# Fitting a minibinder to a bacterial tRNA nucleotidyltransferase

The surface this helical minibinder covered on a bacterial tRNA nucleotidyltransferase was a mix of loops, strands and short stretches of helix, with aromatic side chains set among many acidic ones. All structures and outcomes here were predicted by a model, not measured in an experiment.

Target sequence: MEAEKVIEIYELLNRYNIEIIIDGGWAVDALLGEQTRKHEDLDIAIDHNDVPKFKSILSKQGFIDFPRDDSKDYNFVMADSVGNKIDVHSFLFDDHGNCIYGITYQKDNFLGIGKINGIEVKCIALQDLVKFHTGYEVDEIDYHDIQLLCEKFGLLIPKDYDKFINVNGSGNL

Starting binder: SEEAFKRAFQRLRRRNGMSRAFWQHLRNLGFTAEDFSALRRKAEEAAEAGKGKKTLYDYLAELLNAFVDKLEKEFREEAKKQ

Structure prediction before any mutation:
């Protein structure tokens, strides 16, 4: 999924009054302000009420449902004929800001602002994006992302990554 | 082996739809490091017992999907108590 296609999708959805929040690997590069690696897909968060219109718009762009045994109404993939993939994470909040359906985001997760191809995008907030890179068995791609974010923004690298630091803190990328 | 597990887990994590947001969601629903360790042990045992009929990846994916279904059922049941 190339930066040009990401911005094409983001701007198209905004023209139809659909807000998306950039998550995952593209959110990292958005906060860094430059592309630092190849990205296989685009991760987004979206209000679940917008999903039917989102699907309709993306279908007109040649995207179809990419079926999986574990697909959910709130977590699914759409792909086009050239292999662009959008990993969709939908949510609903009640009037008090509590998540009541879908992926269990919090409203303050969506406060990030970054740049892709010089275009401003809404993304996962820095501190939350760092947290999203923890709590599972992390790999070299996770370390690439976290190392750059923490270096740029003056954050401590989470302890989840000690295995990369103890071996050689700069050499595994 | 540790190396075989790392490869299987990386493949699972790079599967379409398996995002960092999804893993955080599981943790928010009560998925623990102990739960993950138990899934790993079961997957490794099944792969050894299966003698190559399914891979470690296949067993890990199946066990994780079943665990996700359980957590989502518990979330829906807890929401009904409101």
């Amino acid at each position: 999924m190339e930066a040009e296609k990401v911005i094409e999708i983001y701007e198209l959805l905004n023209r139809y009054n659909i807000e998306i929040i950039i998550d995952g690997g593209w959110a990292v590069d958005a906060l860094l302000g430059e592309q630092t690696r190849k990205h296989e897909d685009l991760d987004i968060a979206i209000d679940h009420n917008d999903v039917p219109k989102f699907k309709s718009i993306l279908s007109k762009q040649g995207f179809i449902d990419f079926p999986r045994d574990d697909s959910k109404d709130y977590n699914f993939v759409m792909a086009d004929s050239v292999g662009n993939k959008i990993d969709v994470h939908s949510f609903l909040f009640d009037d008090h800001g509590n998540c009541i359906y879908g992926i269990t985001y919090q409203k303050d997760n969506f406060l990030g602002i970054g740049k892709i191809n010089g275009i401003e995008v809404k993304c996962i907030a820095l501190q939350d994006l760092v947290k999203f890179h923890t709590g599972y068995e992390v790999d070299e791609i996770d370390y690439h992302d976290i190392q750059l974010l923490c270096e740029k923004f003056g954050l401590l690298i989470p302890k989840d990554y000690d295995k990369f630091i103890n071996v050689n803190g700069s050499g595994n990328l | 082996s540790e190396e075989a597990f790392k490869r299987a887990f990386q493949r699972l994590r790079r599967r379409n739809g398996m995002s960092r947001a999804f893993w955080q969601h599981l943790r928010n629903l009560g998925f623990t490091a102990e739960d993950f360790s138990a899934l790993r042990r079961k997957a490794e045992e099944a792969a050894e017992a299966g003698k190559g009929k399914k891979t470690l990846y296949d067993y890990l994916a199946e066990l994780l999907n079943a665990f996700v279904d359980k957590l989502e059922k518990e979330f829906r049941e807890e929401a009904k108590k409101q």

Each mutant was made by editing the parent sequence, meaning the best binder up to that point.

## Helices 1 and 2 and their connecting loop

The first mutant combined F9L and R14L in helix 1. Binder Phe9 had rested on target Glu137, while Arg14 had no regular partner. Against the target, the pair made for a worse predicted binder. Leu9 still met Glu137 and the Leu14 backbone hydrogen-bonded to target Arg68, but binder Ala21 left target Tyr105. Leucine may have been a poor substitute for the broad ring.

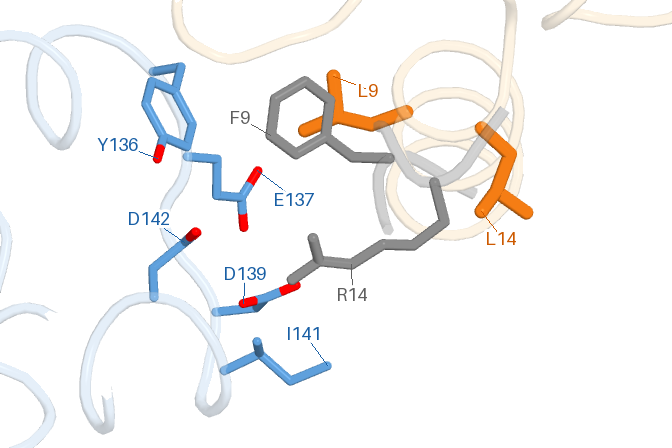
F9L and R14L near target Tyr136, Glu137 and Asp139, with old side chains gray, new ones orange and target residues blue. These views use one predicted model apiece and draw its polar contacts as dashes; only those that persist from model to model count as bonds in the text.

A21R and R27Q changed helix 2, where Ala21 had sat against target His89 and Tyr105, and Arg27 had bonded to the backbone of target Gly135. Put simply, this binder was predicted to stick far less tightly. It had no reliable placement, perhaps because arginine could not fit where a methyl group had been.

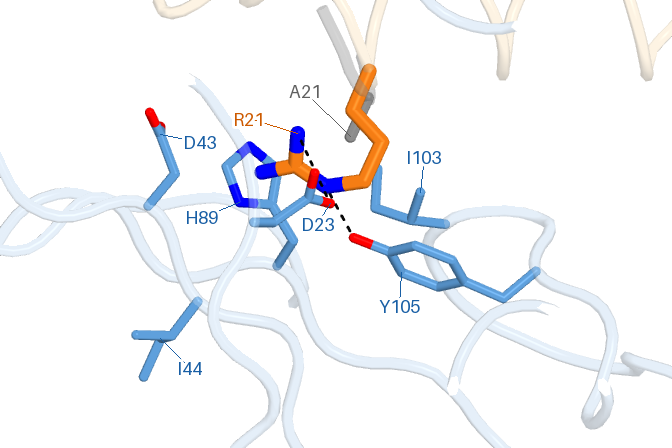
A21R among target Asp23, His89 and Tyr105.

Next came N16V with A21K. Binder Asn16, in the connecting loop, had touched target Val77 and made a backbone hydrogen bond to Arg68; Ala21 had lain against target His89 and Tyr105. The predicted call was far worse. Again no convincing complex formed, which suggested limited room at position 21, although neither long side chain was tested alone.

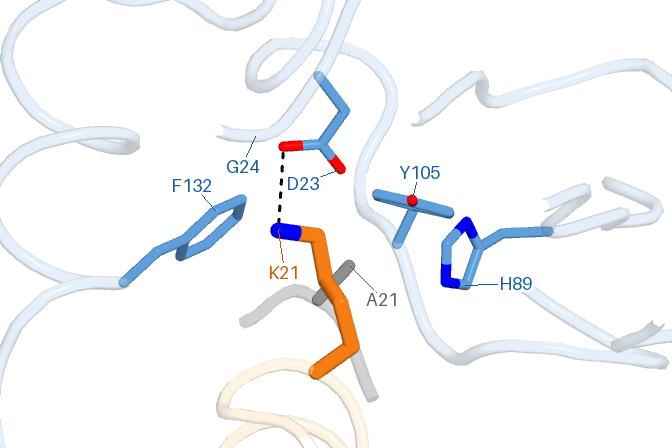
A21K beside target His89, Tyr105 and Phe132.

## The edges of the interface

T55S altered a binder loop residue with no lasting contact, and N65D a helix 4 residue that had grazed target Asp70. In this model, the edits appeared to leave binding no better or worse, and the parent sequence stayed. Ser55 remained uninvolved, and Asp65 sat near the like-charged Asp70, apparently too peripheral to matter much.

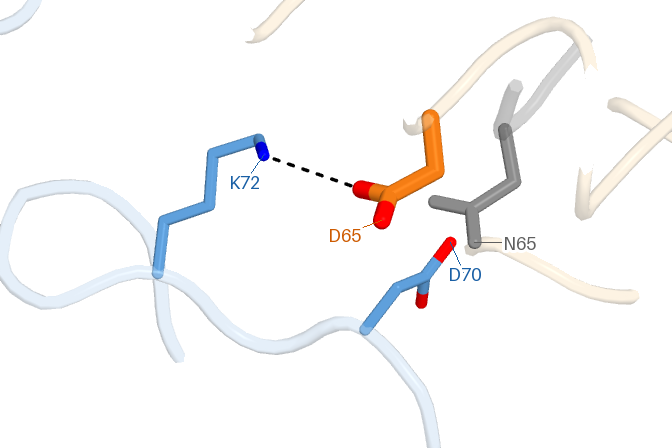
N65D near target Asp70 and Lys72.

F5I, R13F and N16R came together. Phe5 had no consistent contact, Arg13 had lain on target Tyr136 and formed salt bridges with Asp139 and Asp142, and binder Asn16 had met target Arg68 and Val77. On evaluation, predicted binding was weaker than for the parent sequence. Arg16 gained a salt bridge to target Asp70, but neither Ile5 nor Phe13 engaged the target. The new ion pair probably could not repay those lost.

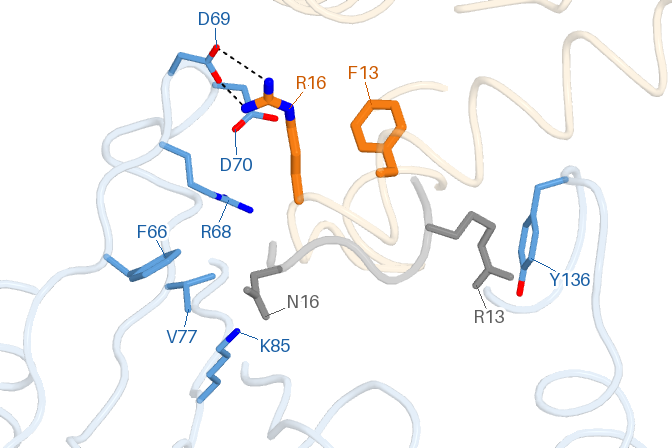
N16R and R13F with target Arg68, Asp70, Val77 and Tyr136.

Binder Gln10 had brushed target Asp139 and Glu140, and binder Gln24 had leaned on target Phe132. Introducing Q10E and Q24I gave looser predicted binding. Ile24 kept the Phe132 contact and Glu10 met target Glu137, but binder Arg13 lost target Tyr136 and Asp139. Extra negative charge beside this acidic patch may have unsettled helix 1.

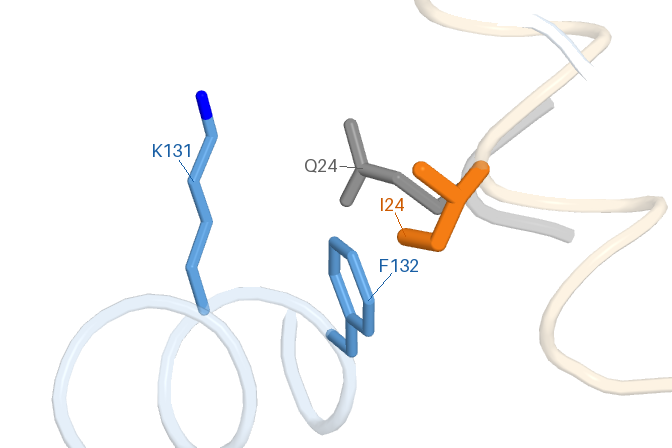
Q24I beside target Lys131 and Phe132.

## Helix 4 and the strand around target Ile100

F31A replaced a loop residue with no steady partner, and F75W a helix 4 residue that had only skimmed target Ile100. Against the target, they made for a better predicted binder, and both entered the parent sequence. Trp75 spread across target Cys99, Ile100, Tyr101 and Thr104, while Ala31 stayed out of contact. Binder Gly17 also gained a backbone bond to target Asn75. The larger indole plausibly reached surface that phenylalanine could not, though the edits were not separated.

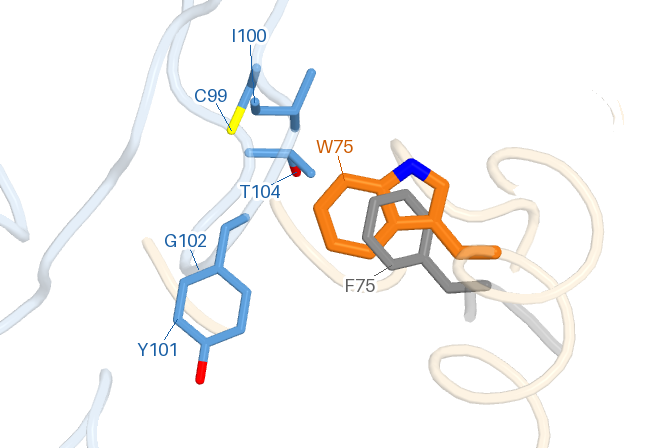
F75W with target Cys99, Ile100, Tyr101 and Thr104.

## Around target Tyr136 and Asp70

R13S and N16R replaced the arginine that had bridged to target Asp139 and Asp142 and the asparagine that had met target Arg68 and Val77. Put simply, the mutant was expected to stick much less tightly. The binder shifted, neither new residue held a contact, and binder Arg15 lost its salt bridge to target Asp70. Arg13 looked like an anchor, but both of its replacements had come with N16R.

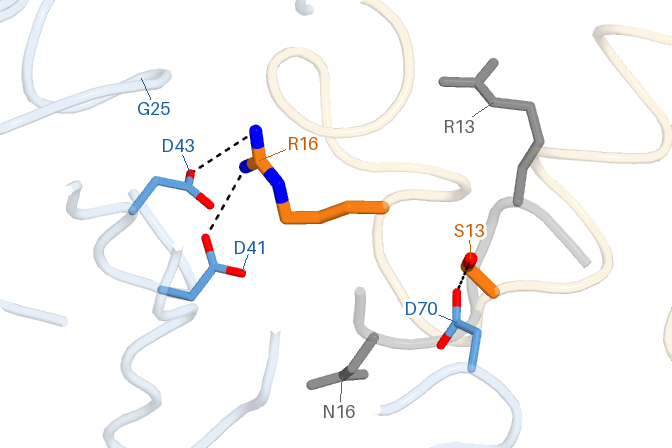
N16R and R13S near target Asp41, Asp43 and Asp70, with the old binder laid onto the new pose.

Another mutant carried N16A, R20W and A21S. Binder Arg20 had contacted target Phe132, hydrogen-bonded to His133 and Tyr136, and paired with Asp142 and Asp145. Binder Asn16 had met target Arg68 and Val77, and binder Ala21 had touched target Tyr105. The computed call was far worse. Trp20 reached target Gly24, Gly25 and Val28, Ser21 bonded to target Asp23, and Ala16 touched its old neighbours without the backbone bond. Crowding or the cost of burying polar groups may have outweighed the added contacts.

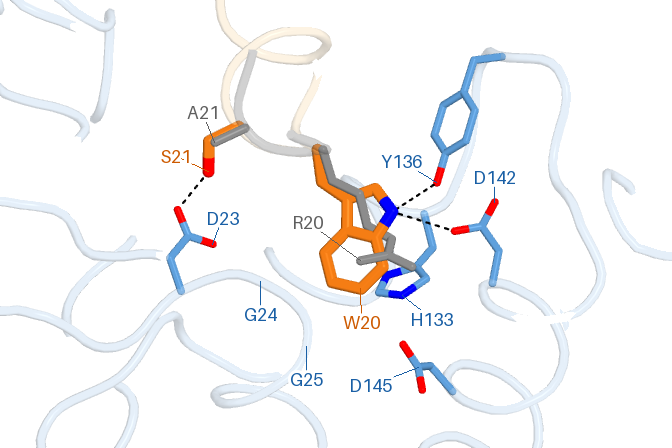
R20W and A21S among target Asp23, Gly24, His133 and Tyr136.

R20N, W23L and A79L followed. Arg20 had held that same network, close to the like-charged target Arg37; Trp23 had only grazed target Tyr136, and Ala79 had no regular contact. In this model, the trio appeared to leave the binder better at binding, and it became the parent sequence. Asn20 hydrogen-bonded to target Tyr136 and the Phe132 backbone, Leu23 settled on Tyr136, and Leu79 reached target Ile100. New hydrophobic packing and less repulsion may have offset the lost salt bridges, but no edit could be credited alone.

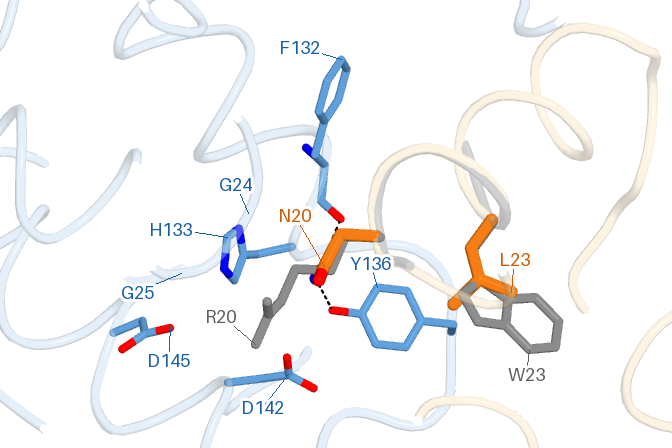
R20N and W23L with target Phe132, His133 and Tyr136.

N16L was paired with F67I. Binder Asn16 now rested on target Asp70, while Phe67 in helix 4 had no stable target contact. Once evaluated, the mutant was predicted to bind far more weakly than the parent sequence. The model could not place it with confidence, so contacts offered no explanation; Phe67 might have supported the binder's own fold.

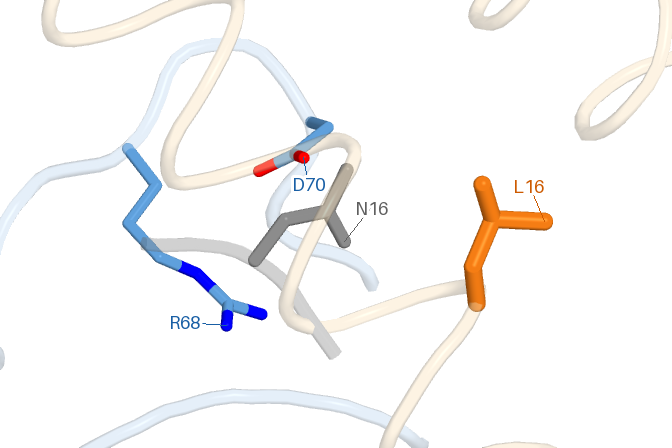
N16L near target Arg68 and Asp70, with the mutant laid onto the earlier design's pose.

## Where helices 2 and 4 meet the target

Binder Arg27 had bonded to the backbone of target Thr134 and touched Gly135, while binder Trp75 had covered the target's Cys99 to Tyr101 strand and Thr104. With R27K and W75M introduced, modelled binding was looser. Lys27 hydrogen-bonded to target Lys131 and Thr134, but Met75 barely reached Thr104. Losing the broad aromatic contact seemed the likelier cause.

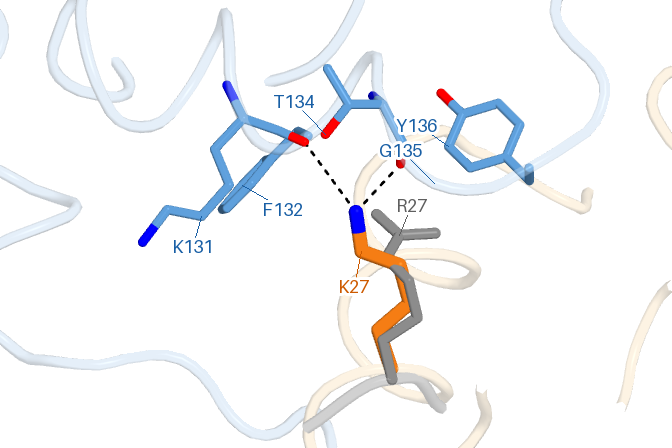
R27K beside target Lys131, Thr134 and Gly135.

H25T came with W75F. Binder His25 had packed against target Ile103 and Thr104, bonding to the latter's backbone and side chain, and Trp75 had covered the adjoining strand. Against the target, these made for a far worse predicted binder, with no dependable docking arrangement. Earlier designs had docked with Phe75, so suspicion fell on losing His25, or on weakening both neighbours of Thr104 at once.

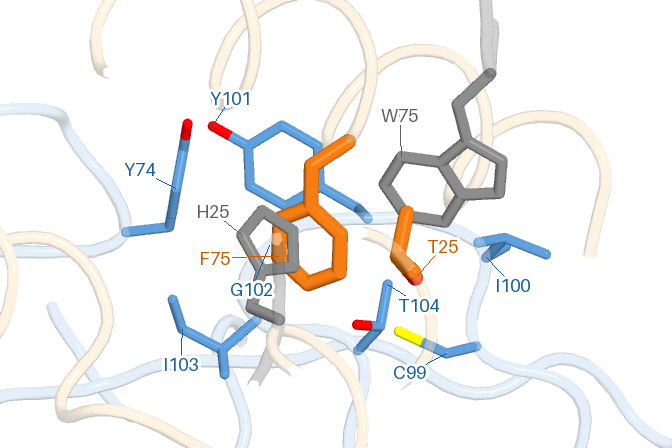
W75F and H25T near target Ile100, Ile103 and Thr104, with the mutant laid onto the earlier design's pose.

## The target loop from Arg68 to Asp70

R15E, N16L and F22Y changed residues that had, respectively, brushed target Arg68, rested on Asp70 and packed against Ile103. Put simply, the predicted grip was less tight. Leu16 kept Asp70 and Tyr22 added target Asn75, but Glu15 only skimmed the loop, and binder Asn20 lost its bond to the target Phe132 backbone. An acid near Asp70 may have been unwelcome. Since this mutant docked, N16L alone seemed unlikely to explain the result with F67I.

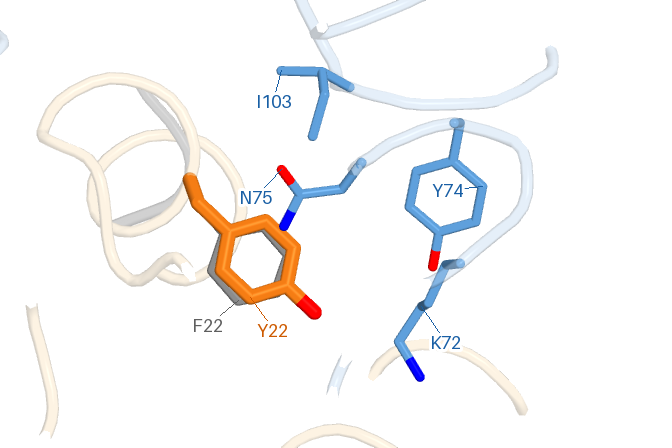
F22Y among target Tyr74, Asn75 and Ile103.

N16E and N65P both altered neighbours of target Asp70, which Asn16 had pressed against and Asn65 had lightly touched. The predicted call was far worse. Glu16 made a backbone bond to target Arg68 but put negative charge beside Asp70, and Pro65 had no lasting contact. Repulsion and a proline disrupting helix 4 were both plausible causes.

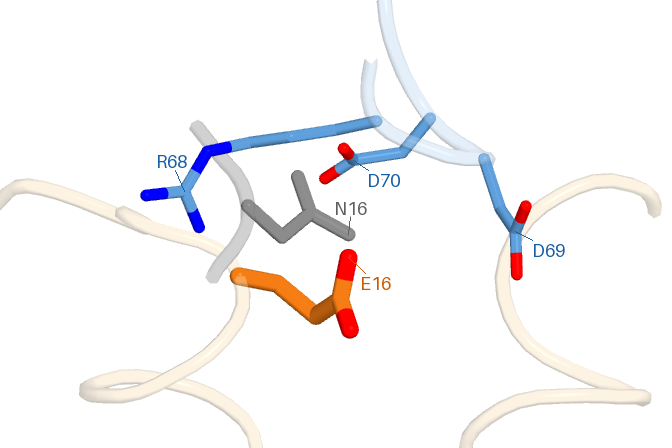
N16E beside target Arg68, Asp69 and Asp70.

## Polar contacts across the interface

N20R, N28K and W75R were combined. Asn20 had bonded to target Phe132 and Tyr136, Asn28 had bonded to target Thr104, and Trp75 had lain across the strand. In this model, the edits appeared to leave the binder worse at binding. Arg20 recovered its original salt bridges, but Lys28 traded the Thr104 hydrogen bonds for one to target Gln106, and Arg75 met only target Tyr101 and Gly102. The losses around Thr104 and the strand probably outweighed anything regained.

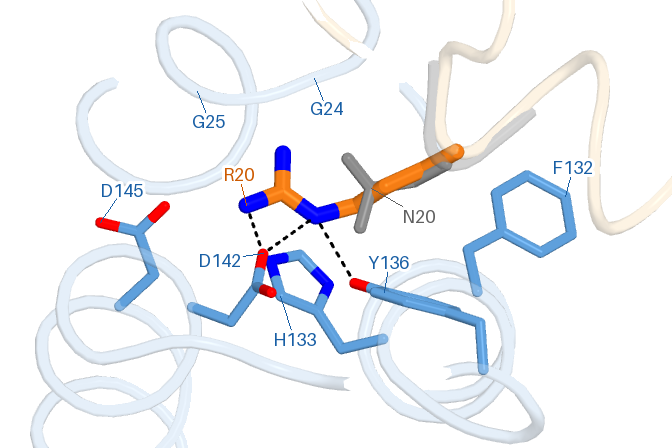
N20R among target His133, Tyr136, Asp142 and Asp145.

Binder Gln10 had grazed target Asp139 and Glu140, while binder Asn28 and Glu72 had hydrogen-bonded to target Thr104 and Tyr74, respectively. Introducing Q10L, N28L and E72D gave much looser computed binding. Leu10 met target Glu137 and Asp72 kept the Tyr74 bond, but Leu28 hardly touched Thr104, and binder Arg13 lost target Asp139. Leucine's inability to replace the hydrogen bonds of Asn28 likely contributed.

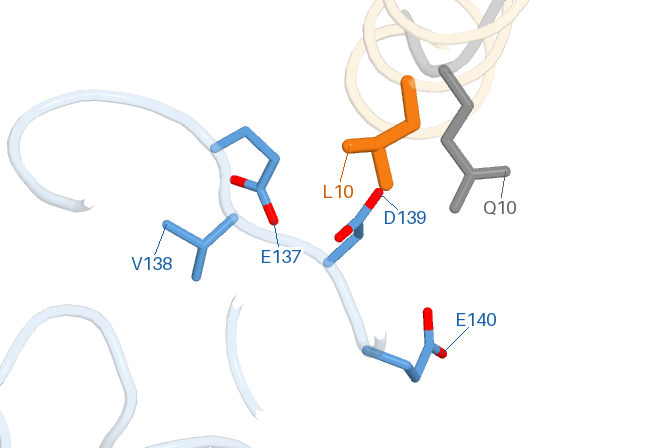
Q10L near target Glu137, Asp139 and Glu140.

R15D and E72K reversed two binder charges, where Arg15 had lightly touched target Arg68 and Glu72 had bonded to target Tyr74. On evaluation, expected binding was far weaker than for the parent sequence. No trustworthy complex emerged. The new lysine may have been repelled by the target's own Lys72, and the new aspartate by target Asp70.

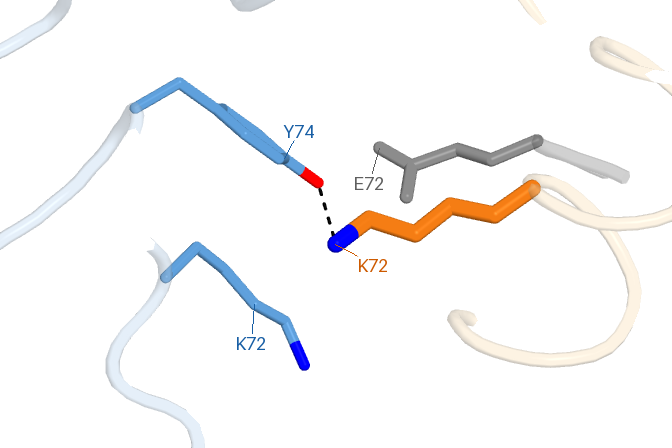
Binder edit E72K beside target Lys72 and Tyr74.

## The whole interface

The best design carried R20N, W23L, F31A, F75W and A79L. It was predicted to bind far better than the starting binder, with a confidently modelled interface.

Final binder: SEEAFKRAFQRLRRRNGMSNAFLQHLRNLGATAEDFSALRRKAEEAAEAGKGKKTLYDYLAELLNAFVDKLEKEWREELKKQ

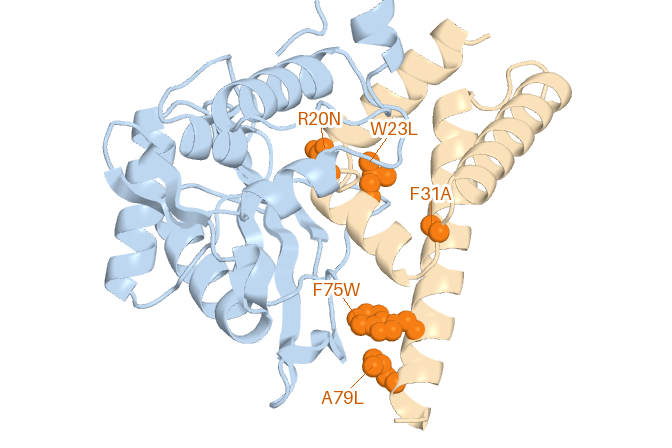
The final complex, with the target pale blue, the binder pale orange and side chains that differ from the start as orange spheres.

The predictions favored broad hydrophobic cover over the target's Cys99 to Tyr101 strand, supplied by binder Trp75 and Leu79. Nearby, they favored the hydrogen-bonding binder residues His25 and Asn28 against target Thr104, and an acid at binder position 72 facing target Tyr74. Around target Tyr136, the preferred binder combination was a compact, polar Asn20, an aliphatic Leu23 and a positive Arg13 reaching target Asp139 and Asp142. A small alanine suited binder position 21, and no mutant replacing binder Asn16 came out ahead.

They disfavored long charged side chains at binder position 21, tryptophan at 20, smaller or charged replacements for Trp75, proline in helix 4, and new acids at 10, 15 or 16 near the target's acidic loops. Because every mutant combined edits, each of these preferences remained an inference about a single position.